# Editing a nanobody against a secreted protein

The target is a secreted protein, shown here in whole or as one domain.

Target sequence: MTLPIGSYVVEISTGRVGTVMGHEGPYVQIRPLGGGREWDVEPEEVREATSSERLSAATAHANARSRGEVP

Starting nanobody, numbered sequentially along the chain: QVKLQESGGGLVQPGESLTLSCAVSVRLSILIGMGWYRQAPGKQREMVASISKRGTTWYLDSVKGRFTVSRDNTKNTVKLQMNSLKPEDTAIYYCNARRRENGYTDHYWGQGTQVTVSS

Predicted complex (target, then binder):
């Protein structure tokens, strides 16, 4: 099963949320919310994010930005 | 810093076998995974095989069943056994390491080793 480009996903071991940007061999290439450098995850270590997880991650990023902790 | 050194390339006849080896300067357990790529003249570099830190393997469809990637965590080496070689396997073969650093994936590459299968 191949996760489509643009899907919101979670790295299972870290809980880190991002979007699928591509695939190379077995690796899923993920970008963090708000953009930035990508990271690679094995297919068994990634799953689709729930609506709650997408919202929670987006809210956490917005709150950090309000406090000046990220751009 | 991860340093990679390939060996084992050469000139062979179709149907013959070669074993490539890659010496790695760090413990394999700190890497996301290791892989072998190849690049023929005028073509894009392509992943041929990979092995994750958990031991899960992946192969390009055109080499599946002929190539086997393996690793030795005690010797910090990764090997690619290439059987039933064909002229289309002719390429420079590169060892690659993926490492998670500061939340990103960095790649490290060896110098490459030439594999030539005569036609």
């Amino acid at each position: 099963m191949t996760l489509p480009i643009g899907s919101y996903v979670v790295e299972i071991s870290t809980g880190r949320v991002g979007t699928v940007m591509g695939h190379e061999g077995p690796y899923v290439q993920i970008r963090p919310l708000g953009g930035g450098r990508e990271w690679d995850v094995e297919p068994e270590e990634v799953r689709e994010a729930t609506s709650s997880e997408r919202l929670s991650a987006a809210t956490a990023h917005a709150n950090a930005r309000s406090r000046g902790e990220v751009p | 810093q991860v340093k990679l050194q390939e060996s084992g390339g050469g000139l062979v006849q179709p149907g013959e076998s070669l074993t490539l080896s890659c010496a790695v300067s760090v413990r394999l357990s700190i890497l996301i995974g290791m892989g072998w790529y190849r690049q023929a003249p005028g073509k894009q570099r392509e992943m041929v095989a990979s092995i994750s830190k958990r031991g899960t393997t992946w192969y390009l469809d055109s080499v599946k069943g002929r190539f086997t990637v393996s690793r030795d965590n005690t010797k910090n080496t990764v090997k690619l056994q290439m059987n039933s070689l064909k002229p289309e396997d002719t390429a420079i073969y590169y060892c690659n390491a993926r490492r998670r650093e500061n939340g990103y994936t960095d790649h490290y590459w060896g110098q490459g080793t030439q594999v030539t299968v005569s036609s």

All structures and binding effects here are computed, and none is measured.

## Round 1: Trp58→Val and Arg98→Met

What happens with a smaller residue in the binder's CDR2 loop and an uncharged one in CDR3?

Result: The pair is predicted to be strongly deleterious, and the starting design remains the current lead. Trp58 rests on target Gly25 and Pro26, while Arg98 forms salt bridges with target Glu24 and Asp40 and leans on Tyr27. The variant cannot be placed reliably. Valine offers less surface and methionine no charge, so either could be responsible.

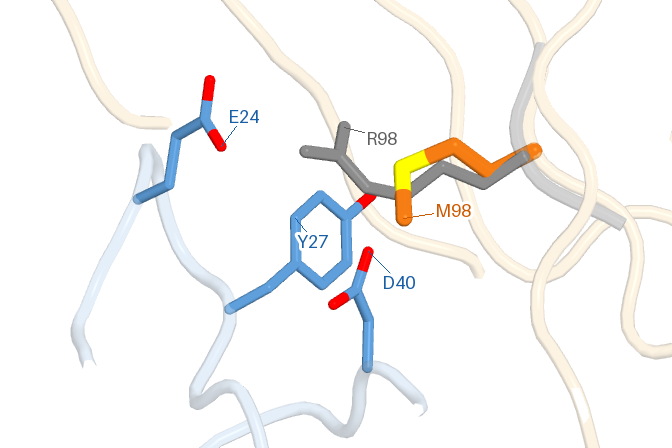
Arg98→Met near target Glu24, Tyr27 and Asp40, with the old side chain gray, the new one orange and target residues blue. These views use one predicted model apiece and draw its polar contacts as dashes; the text follows the consensus of the predictions, so the two can differ.

## Round 2: Gly33→Arg and Arg54→Tyr

How do arginine in CDR1 and tyrosine in CDR2 fare?

Result: Predicted binding falls sharply. In the current lead, Gly33 only grazes target Tyr27, and Arg54 brushes target Glu42 and Glu45. No dependable complex emerges. Arginine may not fit in glycine's space, and tyrosine removes a positive charge near two acids.

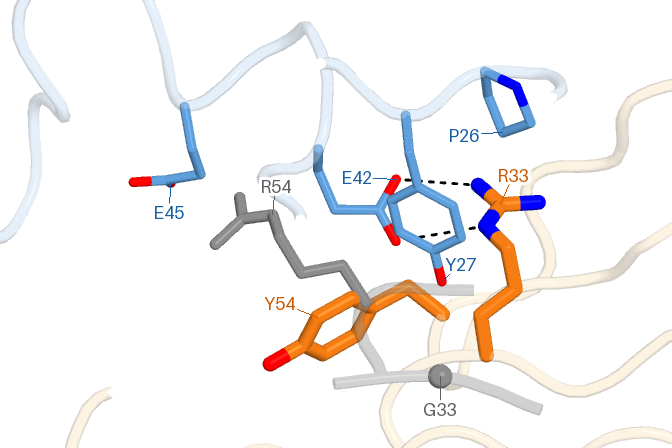
Gly33→Arg and Arg54→Tyr with target Pro26, Tyr27, Glu42 and Glu45.

## Round 3: Arg100→Ile and Tyr104→His

What do isoleucine and histidine do in CDR3?

Result: Together they are predicted to be beneficial, and both pass into the current lead. Arg100 pairs with target Glu11 and bonds to the Asp40 backbone, but sits near the like-charged Arg16. Isoleucine gives up both bonds and that repulsion while staying against target Trp39. His104 keeps tyrosine's contact with target Arg37 and adds a hydrogen bond.

Binder Thr105 also gains a backbone-to-backbone hydrogen bond with target Glu38, while binder Thr56 loses its bond to Glu44. CDR3 may sit better along the target's strand, though neither edit can be credited alone.

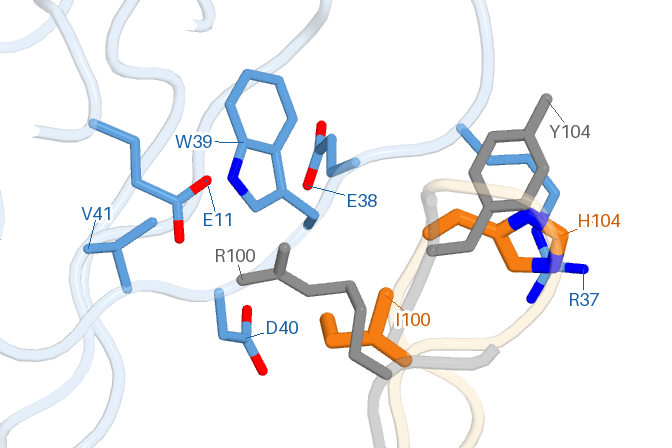
Arg100→Ile and Tyr104→His with target Glu11, Arg37, Glu38, Trp39, Asp40 and Val41.

## Round 4: Trp58→Tyr and His107→Ala

What comes of a smaller ring in CDR2 and alanine in CDR3?

Result: This combination is predicted to impair binding and is dropped. Tyr58 still lies against target Gly25 and Pro26, perhaps covering them less fully. Ala107 lacks histidine's faint contact with target Glu24 and Asp40.

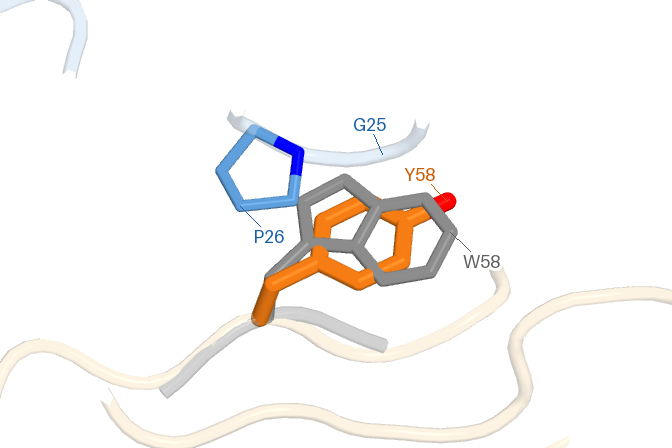
Trp58→Tyr beside target Gly25 and Pro26.

## Round 5: Thr105→Pro and Asp106→Glu

How does CDR3 respond to proline and a longer acid?

Result: The predicted effect is severely deleterious. Thr105 lies against target Asp40 and hydrogen-bonds to the backbones of Glu38 and Asp40, while binder Asp106 pairs with target Arg37. The variant's placement is uncertain. Proline has neither a backbone NH nor a hydroxyl, and glutamate may misplace the charge.

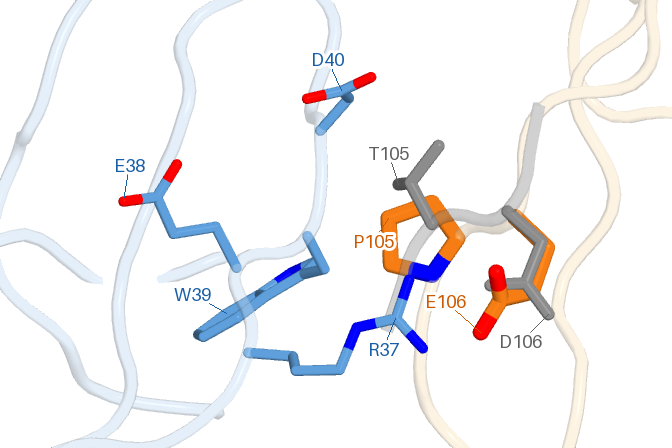
Thr105→Pro and Asp106→Glu, laid onto the earlier design's pose, with target Arg37, Glu38, Trp39 and Asp40.

## Round 6: Ile32→Val and His104→Tyr

What if a CDR1 side chain shrinks and tyrosine returns to CDR3?

Result: Binding is predicted to suffer, so the current lead stands. Val32 skims target Tyr27 and Asp40 as isoleucine does, and Tyr104 matches histidine's contact and hydrogen bond with target Arg37. Binder Arg98 even gains contact with Asp40. The contacts do not explain the decline.

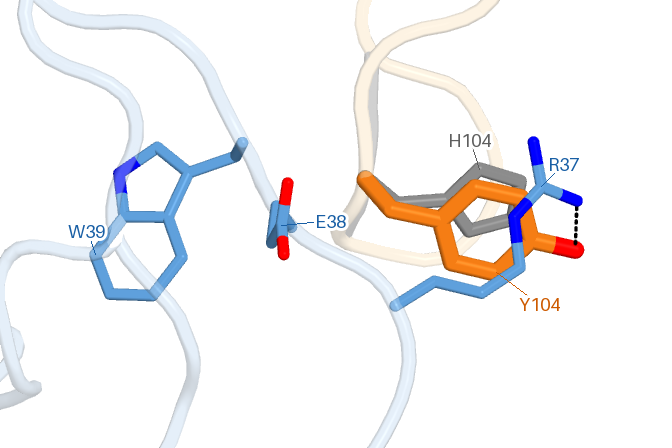
His104→Tyr with target Arg37, Glu38 and Trp39.

## Round 7: Ser50→Phe and Thr105→Ser

What follows from a ring in CDR2 and one less methyl group in CDR3?

Result: The edits are predicted to impair binding greatly. Ser50 lightly meets target Pro26 and Tyr27, and the variant has no trustworthy bound structure. Phenylalanine may be too bulky there, or Ser105 may fit target Asp40 less snugly despite keeping a hydroxyl.

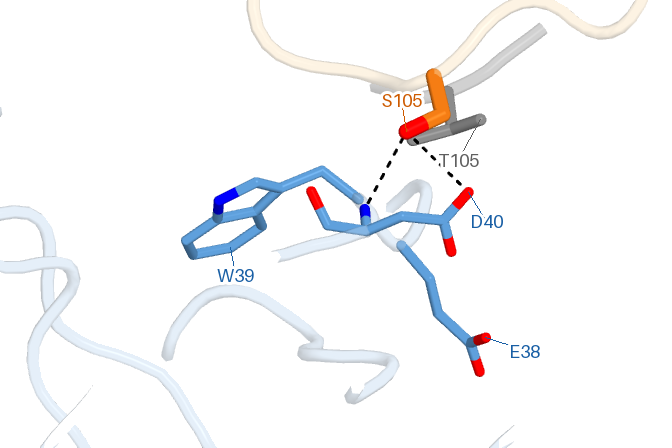
Thr105→Ser with target Glu38, Trp39 and Asp40.

## Round 8: Ile100→Lys and Thr105→Lys

How do two lysines in CDR3 behave?

Result: They are predicted to be highly deleterious. Lys100 trades contact with target Trp39 for a salt bridge to Glu11, and Lys105 makes no lasting contact. The pose shifts: binder Thr56 regains target Glu44, but binder Ser52 leaves Glu42 and binder Gly103 loses its backbone bond to Arg16. The new charge pair apparently cannot repay these losses.

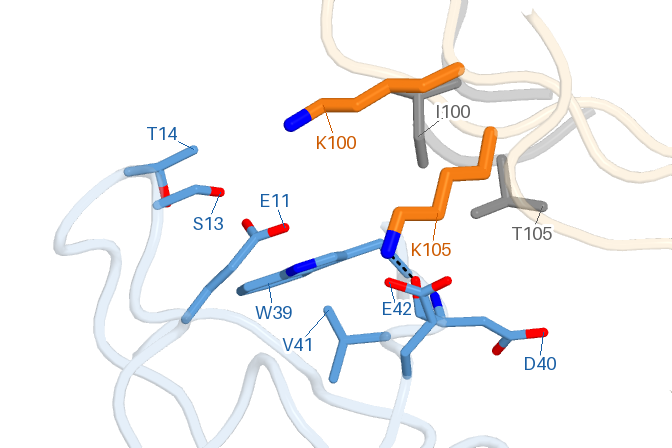
Thr105→Lys and Ile100→Lys, with the old binder laid onto the new pose, near target Glu11, Thr14, Trp39, Asp40 and Glu42.

## Round 9: Ile32→Thr and Thr105→Ala

What if CDR1 gains a hydroxyl and CDR3 loses one?

Result: A large loss of binding is predicted. Ala105 still touches target Asp40 but lacks threonine's hydrogen bonds. Thr32 now meets target Glu42, and binder Ile100 reaches Asp40. However, binder Ser52 loses its close fit with Glu42, Gly103 its bond to target Arg16, and Asp106 its salt bridge to target Arg37, suggesting that CDR3 has slipped.

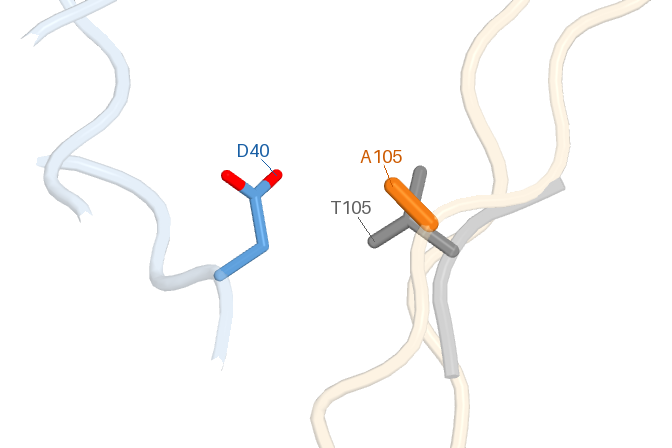
Thr105→Ala beside target Asp40, with the old binder laid onto the new pose.

## Round 10: Arg98→Gln and Gly103→Ser

How do two neutral, polar replacements fare in CDR3?

Result: The pair is predicted to impair binding badly. No reliable pose is found. Glutamine cannot form salt bridges with target Glu24 and Asp40, and serine may restrict the backbone shape that lets Gly103 bond to target Arg16.

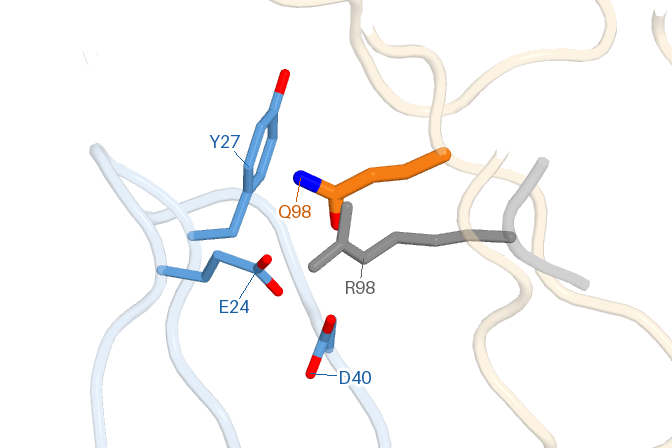
Arg98→Gln with target Glu24, Tyr27 and Asp40.

## Round 11: Gly103→Ala and Thr105→Tyr

What does adding a methyl group and a ring to CDR3 do?

Result: The prediction is again strongly deleterious, with no clear docking arrangement. Both original residues bond closely with the target, Gly103 at Arg16 and Thr105 at Glu38 and Asp40. Larger side chains could disturb either fit.

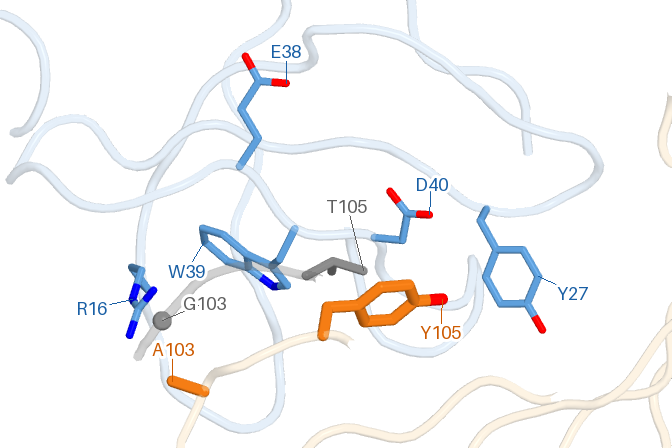
Thr105→Tyr and Gly103→Ala with target Arg16, Tyr27, Glu38, Trp39 and Asp40.

## Round 12: Ile30→Leu and His107→Asp

What happens with leucine in CDR1 and another acid in CDR3?

Result: These edits are predicted to impair binding substantially. Neither residue at binder position 30 consistently reaches the target, and Asp107 loses histidine's slight contact with target Glu24 and Asp40. Repulsion from those acids is plausible, but the contacts alone do not explain so large a drop.

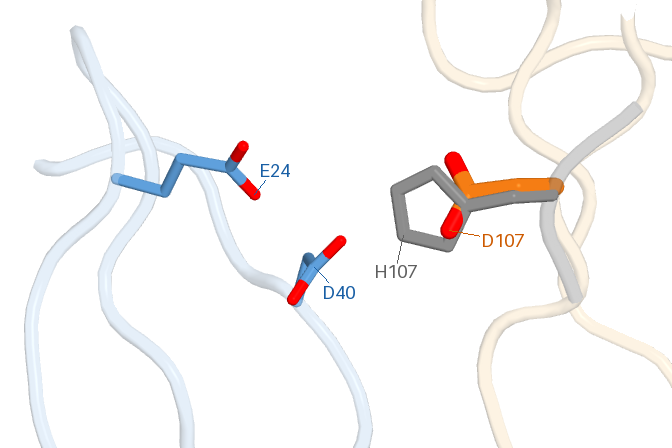
His107→Asp near target Glu24 and Asp40.

## Round 13: Ile100→Leu and Gly103→Arg

How does CDR3 take to leucine and arginine?

Result: The combination is predicted to be very deleterious. Leu100 stays against target Trp39. Arg103 also reaches that ring, but replaces glycine's bond to target Arg16 with a nearby like charge. Binder His104 loses target Arg37 and Thr105 loses its bond to Glu38, so repulsion or bulk may be displacing the loop.

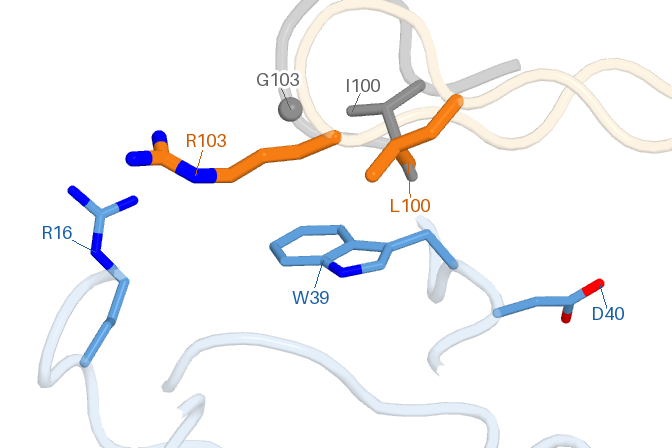
Gly103→Arg and Ile100→Leu with target Arg16, Trp39 and Asp40.

## Round 14: Trp58→Tyr and Ile100→Lys

What if tyrosine in CDR2 is paired with lysine in CDR3?

Result: Predicted binding weakens. Tyr58 keeps contact with target Gly25 and Pro26. Lys100 touches target Trp39 and pairs with Glu11, but brings a positive charge near Arg16, as the original arginine does. Since Tyr58 also features in round 4's decline, lysine's share is unclear.

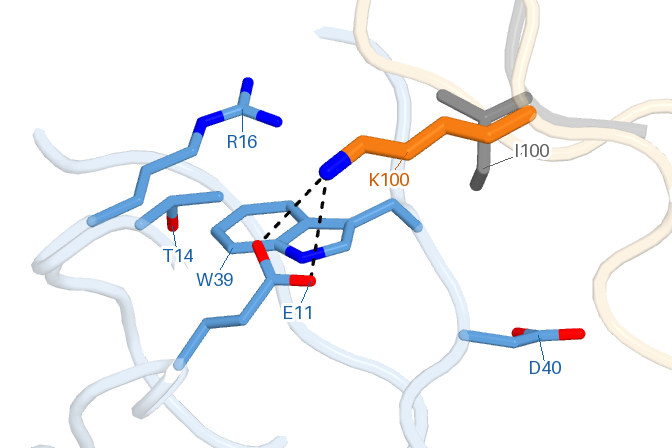
Ile100→Lys with target Glu11, Thr14, Arg16, Trp39 and Asp40.

## Round 15: Gly33→Arg and Asp106→Glu

How do arginine in CDR1 and glutamate in CDR3 work together?

Result: They are predicted to impair binding severely. As in each edit's earlier appearance, the complex cannot be modelled with confidence. Crowding near target Tyr27 or a disturbed salt bridge to target Arg37 could be the cause.

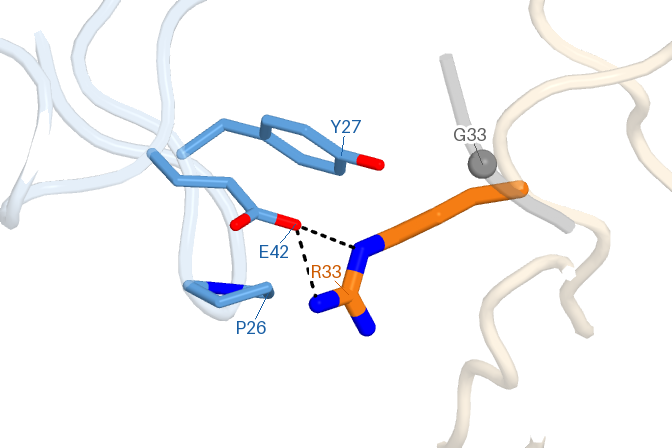
Gly33→Arg near target Pro26, Tyr27 and Glu42.

## Round 16: Trp58→Tyr and His107→Ser

What if serine in CDR3 accompanies tyrosine in CDR2?

Result: This pairing is predicted to be deleterious. Tyr58 holds its place on target Gly25 and Pro26, while Ser107 loses the light contact with target Glu24 and Asp40. Every Tyr58 variant so far declines, hinting that the larger ring matters, though none isolates it.

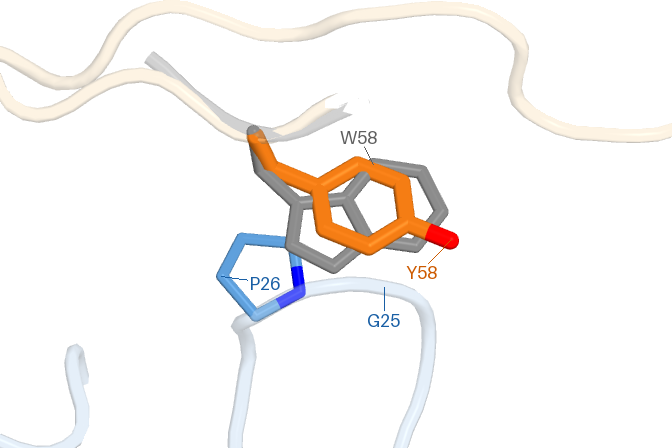
Trp58→Tyr against target Gly25 and Pro26.

## Round 17: Ile32→Phe and Ser50→Leu

What do larger nonpolar side chains do in CDR1 and CDR2?

Result: The pair is predicted to improve binding, and both edits join the current lead. Where isoleucine only grazes the target, Phe32 settles against Tyr27, Asp40, Val41 and Glu42. Leu50 turns serine's glancing contact with target Pro26 and Tyr27 into a close fit.

Binder Ser52 also gains target Tyr27, and Thr105 adds a backbone bond to Arg37. In the framework, Tyr37 loses target Glu24 and Met47 loses Gly25. Filling the space around Tyr27 probably outweighs those losses, though the two edits cannot be separated.

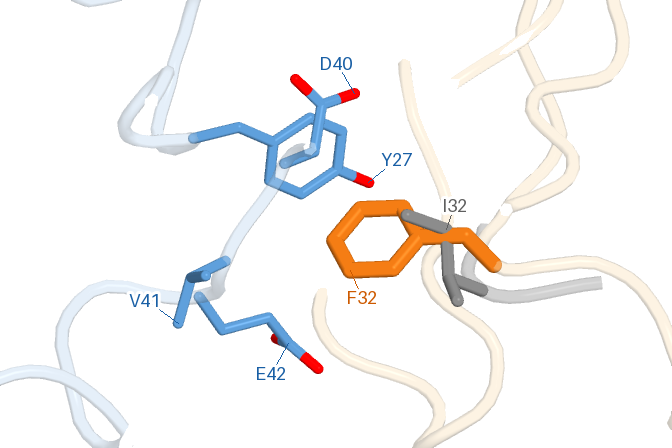
Ile32→Phe with target Tyr27, Asp40, Val41 and Glu42.

## The resulting design

The best design carries Ile32→Phe, Ser50→Leu, Arg100→Ile and Tyr104→His. Its interface is confidently modelled, and it is predicted to bind far better than the starting nanobody.

Final sequence: QVKLQESGGGLVQPGESLTLSCAVSVRLSILFGMGWYRQAPGKQREMVALISKRGTTWYLDSVKGRFTVSRDNTKNTVKLQMNSLKPEDTAIYYCNARRIENGHTDHYWGQGTQVTVSS

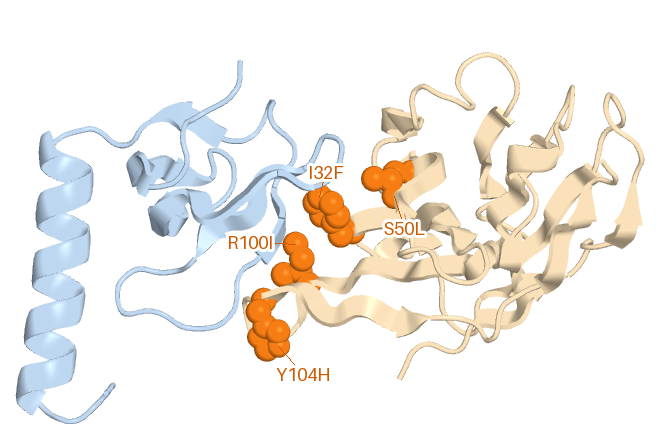
The final complex, with the target pale blue, the binder pale orange and side chains that differ from the start as orange spheres.

## What this target wants from a binder

The predictions favor nonpolar cover over target Gly25, Pro26 and Tyr27, supplied by binder Phe32, Leu50 and Trp58. They also favor matched charges: binder Arg98 with target Glu24 and Asp40, Asp106 with Arg37, and Arg54 with Glu42. Small hydroxyl side chains at binder Ser52 and Thr56 also bond to Glu42.

In CDR3, they favor Gly103 bonding to target Arg16, His104 against Arg37, and Thr105 hydrogen-bonding along Arg37, Glu38 and Asp40. Uncharged Ile100 belongs to a beneficial pair, although it is not among the final design's main contacts.

The predictions argue against replacing binder Arg98, Gly103 or Thr105, shrinking Trp58, or lengthening Asp106. They also discourage arginine at 33, phenylalanine at 50, an acid at 107, and positive charge near target Arg16. Because every edit comes with a partner, these preferences for single positions remain inferences.